Engineer: The target is a DUF2750 domain-containing protein from Alteromonadales: MSLGSQISAFCKDVKKHQEVWLIEFEEDQFLEWIEEDGTRVLPIWSTESRVERTLQRLDQFGNGTPCGFTFDSFVEEWLPELKEAGIKLGPNWAGDNLTGTTLFPDELIGRIERC

The starting antibody Fv, numbered sequentially along each chain, is: VH: EVQLQESGPSLVKPSQTLSLTCSVTGDSVDDDDWSWIRKFPGNKLEYMGYIEDGGSTYYHPSLKSRISITRDTSKNQYYLQLNSVTTEDTATYYCASMLLDVWGAGTTVTVSS VL: DIVLTQSPATLSVTPGDSVSLSCRASQSVYAKLHWYQQKSHESPRLLIKYISKLVSGIPSRFSGSGSGTDFTLSINSVETEDFGMYFCQQSYSLPLTFGGGTKLEIK

All structures and binding effects here are computed predictions, not experimental measurements.

What does D to G at heavy-chain position 32 do?

Analyst: It is predicted to be harmless, with no gain, so the starting design remains the parent. This CDR-H1 aspartate only grazes target S49, so little seems lost when glycine makes no lasting contact.

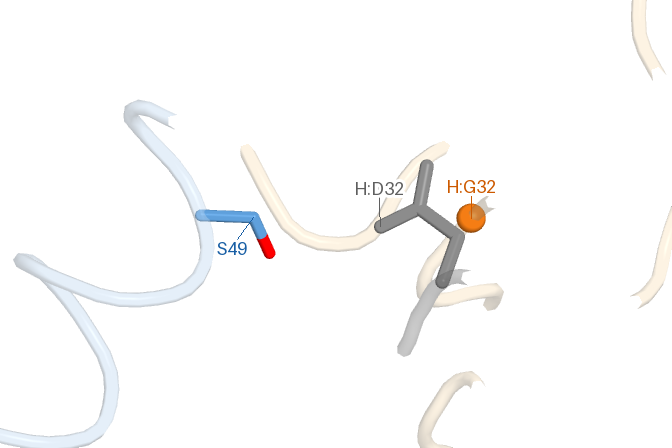
Heavy-chain D to G at position 32 near target S49, with the old side chain gray, the new one orange and target residues blue. In every panel, a dashed line is a polar contact in that particular model; the discussion ignores those that don't recur across predictions.

Engineer: What about Y to H at heavy-chain position 50, with light-chain S to N at 91 and Y to D at 92?

Analyst: That trial is predicted to be harmful and is dropped. In the parent, light-chain Y92 rests against target G62, while the other two sit at the fringe near target Q56. The variant cannot be placed reliably, leaving the cause open.

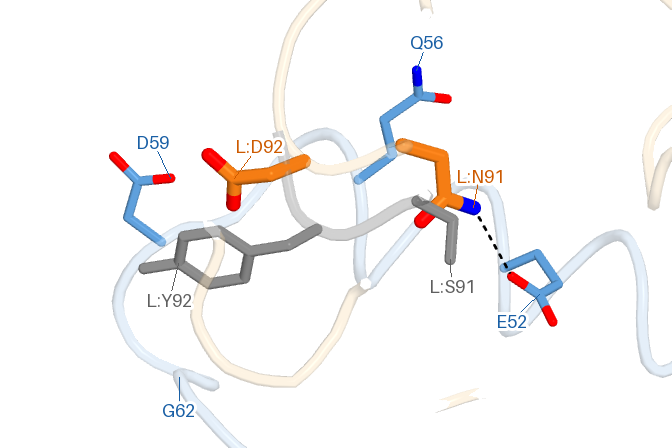
Light-chain Y to D at 92 and S to N at 91, with target E52, Q56, D59 and G62.

Engineer: And L to V at heavy-chain position 99, with light-chain Y to F at 92 and L to S at 96?

Analyst: These are also predicted to be harmful, so the parent stays. Heavy-chain L99 in CDR-H3 lies against target E48, S49 and E52. Shorter valine may not reach as well, but with three changes and no dependable pose, that is a guess.

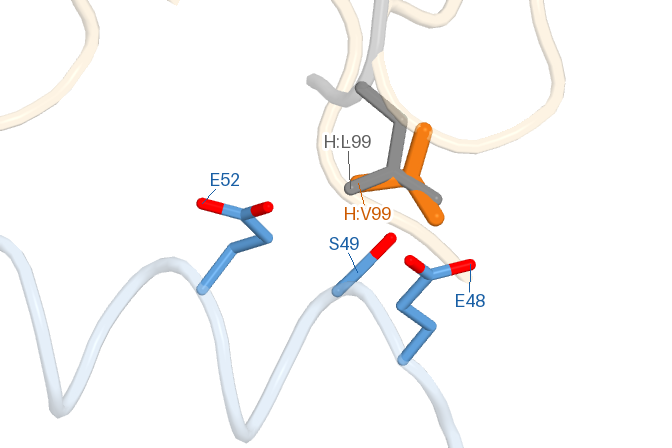
Heavy-chain L to V at 99, with target E48, S49 and E52.

Engineer: How does M to F at heavy-chain position 98 fare?

Analyst: It is predicted to be helpful and becomes the parent. Methionine here in CDR-H3 contacts target R53, whereas phenylalanine covers S49, E52 and R53 along the target helix. The broad, rigid ring probably fits that surface better, outweighing a lost hydrogen bond between heavy-chain D33 and target S49.

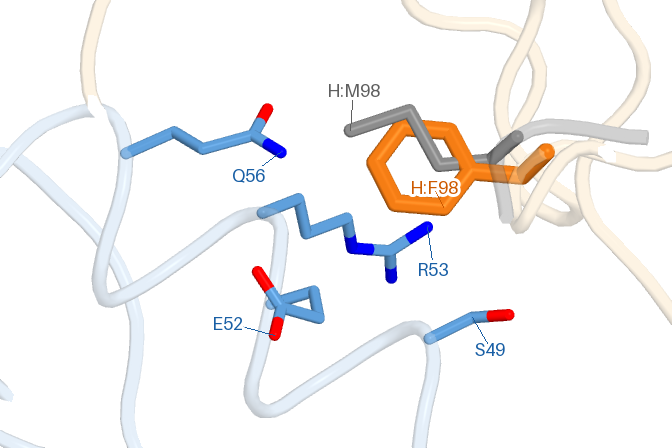
Heavy-chain M to F at 98, with target S49, E52, R53 and Q56.

Engineer: What about G to S at heavy-chain position 54, with light-chain A to T at 31 and S to A at 91?

Analyst: Together they are predicted to be helpful, and all are carried forward. The contacts don't explain why. Heavy-chain 54 still has no stable contact, light-chain 31 still skims target T65, and light-chain 91 skims target E52 and Q56. Heavy-chain L99 even loses its packing against target S49.

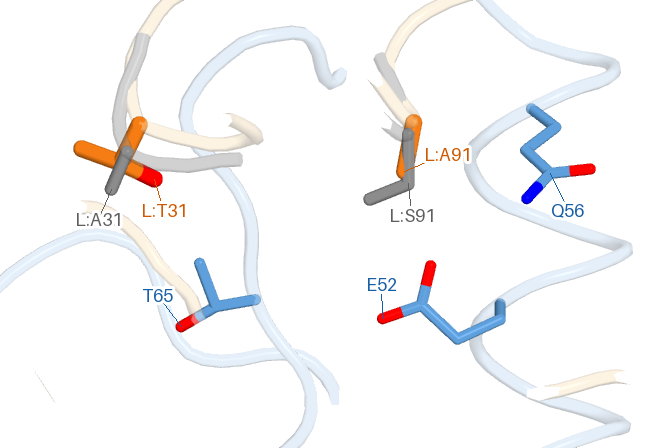
Light-chain S to A at 91 and A to T at 31, with target E52, Q56 and T65.

Engineer: And D to N at heavy-chain position 31, with light-chain Y to I at 30 and L to Y at 94?

Analyst: The set is predicted to be harmful and is not kept. Heavy-chain D31 in CDR-H1 forms salt bridges with target K12 and K16, which neutral asparagine cannot. The bridges from heavy-chain D32 to target K16 and heavy-chain D53 to target R53 also disappear. Light-chain I30 preserves its packing and Y94 gains a hydrogen bond to target Q56, so the lost charge pairs may outweigh the new contacts.

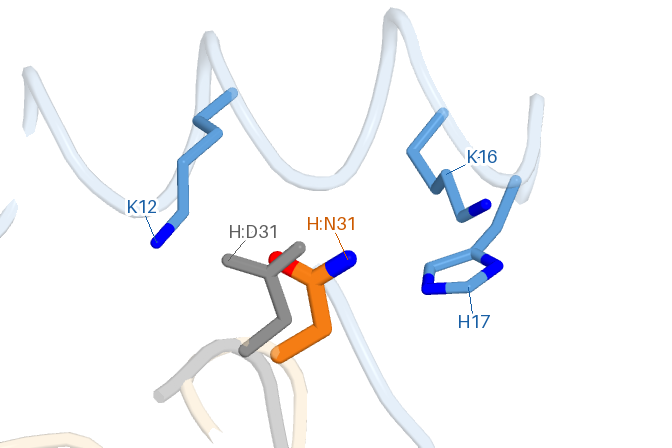
Heavy-chain D to N at 31, with target K12, K16 and H17.

Engineer: Suppose the heavy chain takes S to A at position 28, D to E at 31 and Y to N at 50?

Analyst: That is predicted to be harmless but no better, and the parent stands. Glutamate keeps both bridges to target K12 and K16, suggesting that charge matters more than length here. Heavy-chain 28 still brushes target K16, and heavy-chain 50 gives up only faint contacts with target R53 and R57.

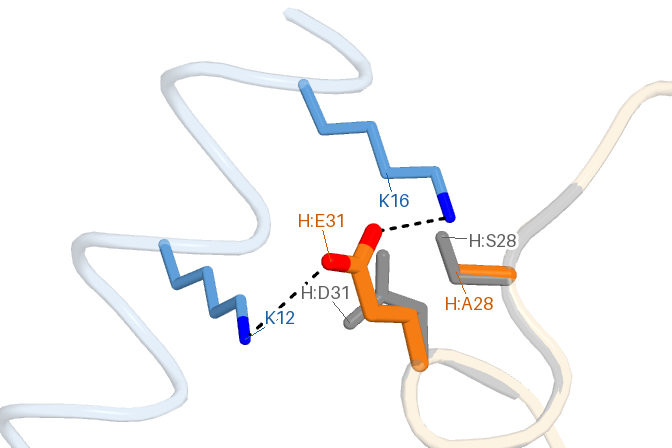
Heavy-chain D to E at 31 and S to A at 28, with target K12 and K16.

Engineer: What comes of D to E at heavy-chain position 53, with light-chain K to Y at 32 and Y to P at 50?

Analyst: They are predicted to be very harmful and are discarded. In the parent, heavy-chain D53 pairs with target R50 and R53, and light-chain K32 donates hydrogen bonds to the target backbone at G62 and G64. Light-chain Y50 hydrogen-bonds to target E52 and lies against T65 and P66. Proline lacks that hydroxyl and aromatic face, but the variant's pose is too uncertain to single out any change.

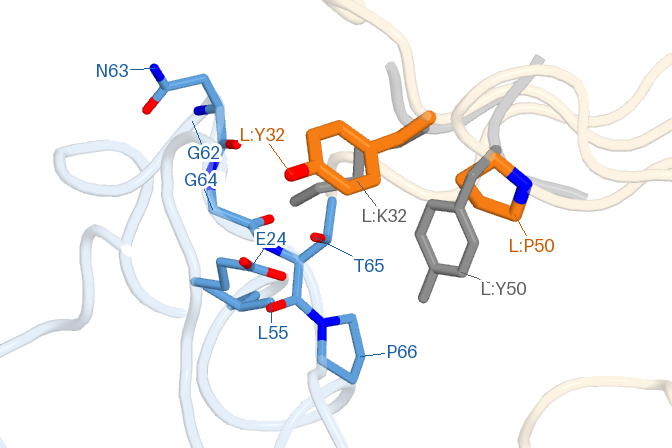
Light-chain K to Y at 32 and Y to P at 50, laid onto the earlier design's pose, with target L55 and G62 through P66.

Engineer: How about F to I at heavy-chain position 98, with light-chain T to V at 31 and Y to R at 92?

Analyst: The net effect is predicted to be harmless, leaving the parent in place. Isoleucine keeps contact with target S49 but loses R53. Light-chain V31 gains packing and a backbone hydrogen bond with target N63, while light-chain R92 trades packing at target D59 and G62 for a salt bridge to D59. Gains and losses may cancel.

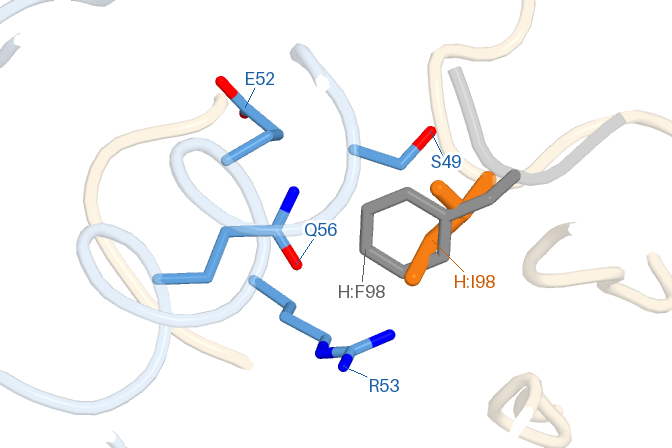
Heavy-chain F to I at 98, with target S49, E52, R53 and Q56.

Engineer: And S to G at light-chain position 93?

Analyst: This is predicted to be harmless, though it isn't adopted. The CDR-L3 serine hardly reaches target Q56, so losing that touch probably costs little. Heavy-chain D32 also loses its bridge to target K16, without evident penalty.

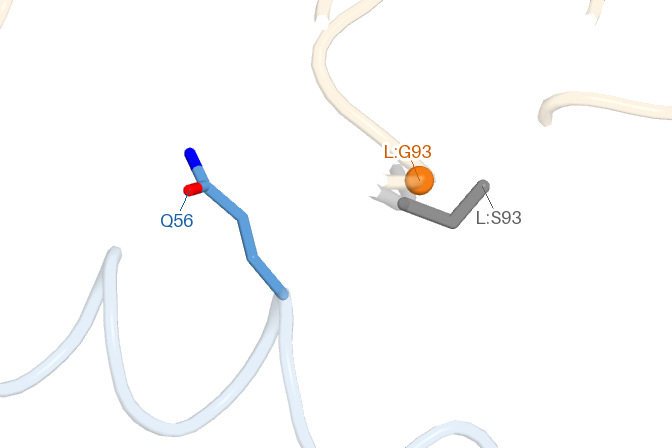
Light-chain S to G at 93, with target Q56.

Engineer: What does L to P at heavy-chain position 99 do?

Analyst: Proline is predicted to be harmful, so leucine stays. Packing shifts from target E48 and E52 to S49 and E52, and new hydrogen bonds elsewhere don't compensate. Leucine's reach toward target E48 may matter, or proline may constrain CDR-H3 unfavorably.

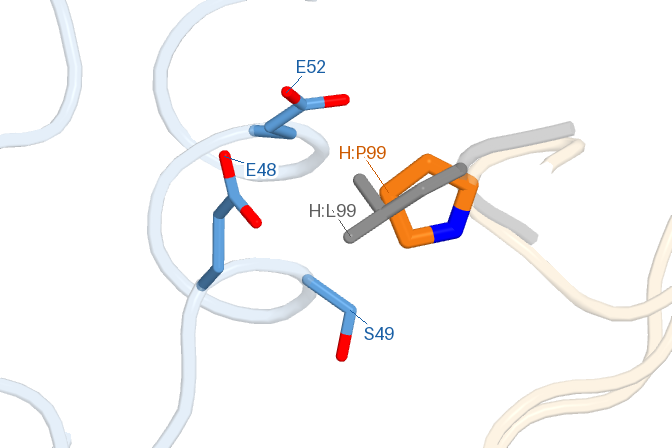
Heavy-chain L to P at 99, with target E48, S49 and E52.

Engineer: What about D to S at heavy-chain position 30, with light-chain V to I at 29 and V to M at 55?

Analyst: This trial is predicted to be helpful and gives the new parent. Heavy-chain 30 only grazes target K12 before and after, and neither light-chain position holds a contact. Light-chain L96 now packs against target Q56, so the effect may be indirect, through loop positioning, and no single change can be credited.

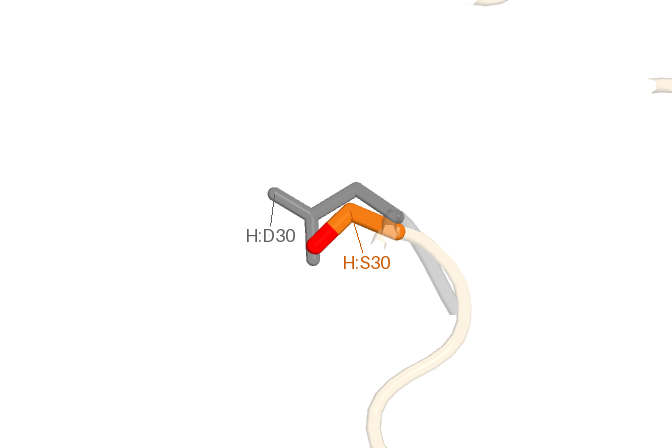
Heavy-chain D to S at 30, with no target residue close enough to draw.

Engineer: And K to R at light-chain position 32?

Analyst: The swap is predicted to be harmless, and the parent keeps lysine. Arginine in CDR-L1 retains the hydrogen bonds to the target backbone at G62 and G64 and adds one, with packing, at L55. Light-chain Y92 loses its packing against target G62, perhaps offsetting that gain.

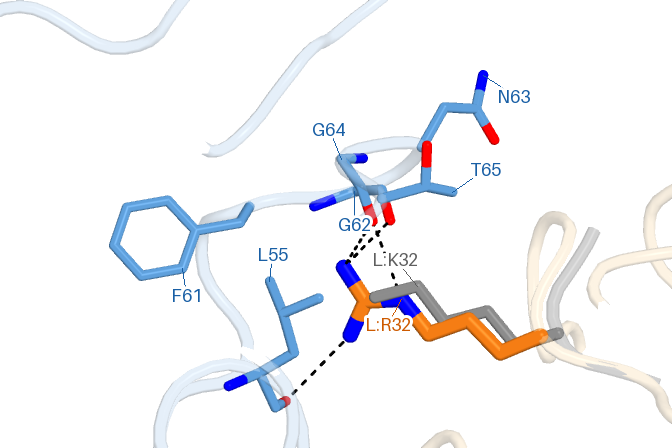
Light-chain K to R at 32, with target L55 and F61 through T65.

Engineer: What of heavy-chain D to K at position 33 and D to S at 53, with light-chain Y to I at 92?

Analyst: That combination is predicted to be severely harmful and is rejected. In the parent, heavy-chain D33 and D53 both pair with target R53, and the latter also with target R50. No trustworthy pose emerges, but removing two acids and adding a positive charge beside those arginines plausibly turns attraction into repulsion.

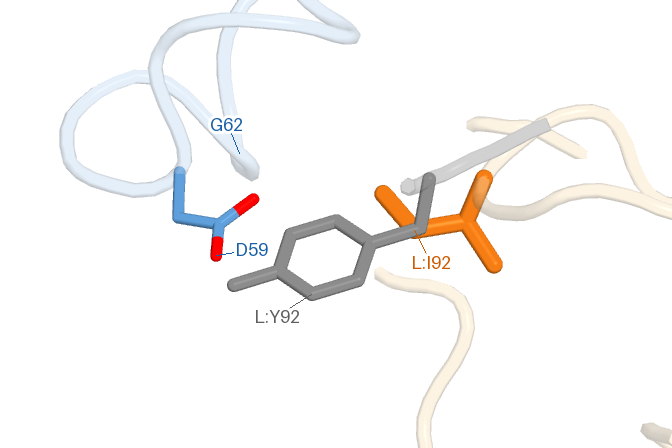
Light-chain Y to I at 92, with target D59 and G62.

Engineer: How about heavy-chain S to D at position 28 and E to R at 52, with light-chain Y to I at 50?

Analyst: These too are predicted to be very harmful, and the parent is unchanged. Heavy-chain E52 in CDR-H2 forms a salt bridge with target R53, which arginine would be expected to repel. Isoleucine at light-chain 50 cannot supply tyrosine's hydrogen bond to target E52. Either could contribute, though the variant has no reliable placement.

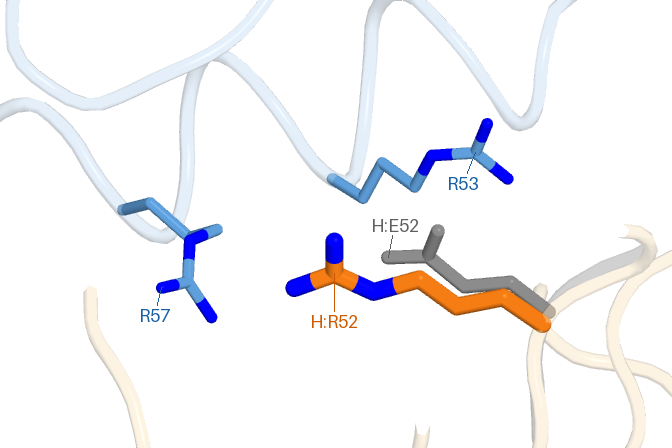
Heavy-chain E to R at 52, laid onto the earlier design's pose, with target R53 and R57.

Engineer: And Y to F at light-chain position 92?

Analyst: Alone, it is predicted to be harmless, and tyrosine is retained. Both rings rest on target G62, so the hydroxyl appears dispensable. That hints that the earlier trial containing this change suffered from heavy-chain V99 or light-chain S96, although the parent differs.

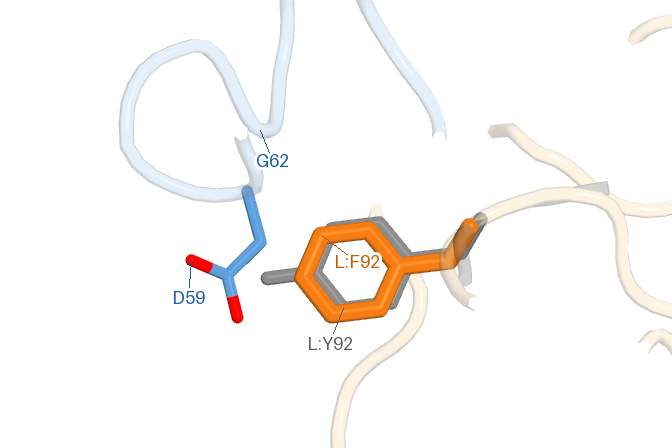
Light-chain Y to F at 92, with target D59 and G62.

Engineer: Which design comes out best overall?

Analyst: The current parent, which is predicted to be far better than the start, with moderate confidence in its modelled interface. It carries heavy-chain D to S at 30, G to S at 54 and M to F at 98, plus light-chain V to I at 29, A to T at 31, V to M at 55 and S to A at 91.

Its sequence is: VH: EVQLQESGPSLVKPSQTLSLTCSVTGDSVSDDDWSWIRKFPGNKLEYMGYIEDSGSTYYHPSLKSRISITRDTSKNQYYLQLNSVTTEDTATYYCASFLLDVWGAGTTVTVSS VL: DIVLTQSPATLSVTPGDSVSLSCRASQSIYTKLHWYQQKSHESPRLLIKYISKLMSGIPSRFSGSGSGTDFTLSINSVETEDFGMYFCQQAYSLPLTFGGGTKLEIK

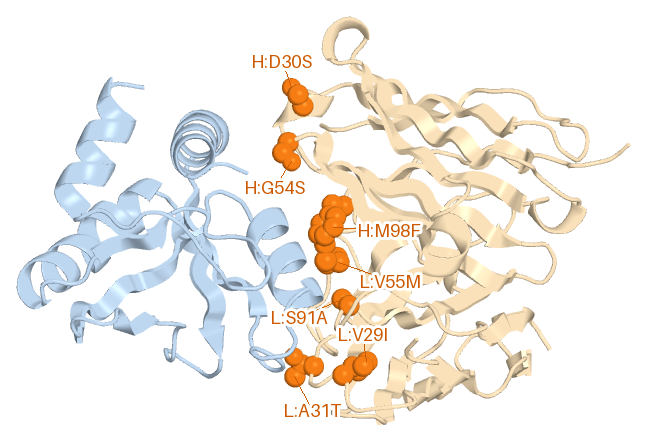
The final complex, with the target pale blue, the binder pale orange and side chains that differ from the start as orange spheres.

Engineer: What does this target want from a binder?

Analyst: The predictions favor heavy-chain acids facing its basic residues: 27 and 31 toward target K12 and K16, and 33, 52 and 53 toward target R50 and R53. Either D or E appears to suit heavy-chain 31. Against the target helix, they favor heavy-chain L99 and F98, the only change shown to help on its own.

On the light chain, the favored design has K or R at 32 for the target's loop backbone, Y50 for target E52, T65 and P66, and K49 opposite target E48. Light-chain Y30 and either Y or F at 92 cover the area around target G62, and light-chain L96 meets target Q56.

The predictions argue against proline at heavy-chain 99. They also disfavor neutralizing or reversing the acids at heavy-chain 31, 33, 52 and 53, or replacing light-chain Y50, though those warnings rest on combined changes.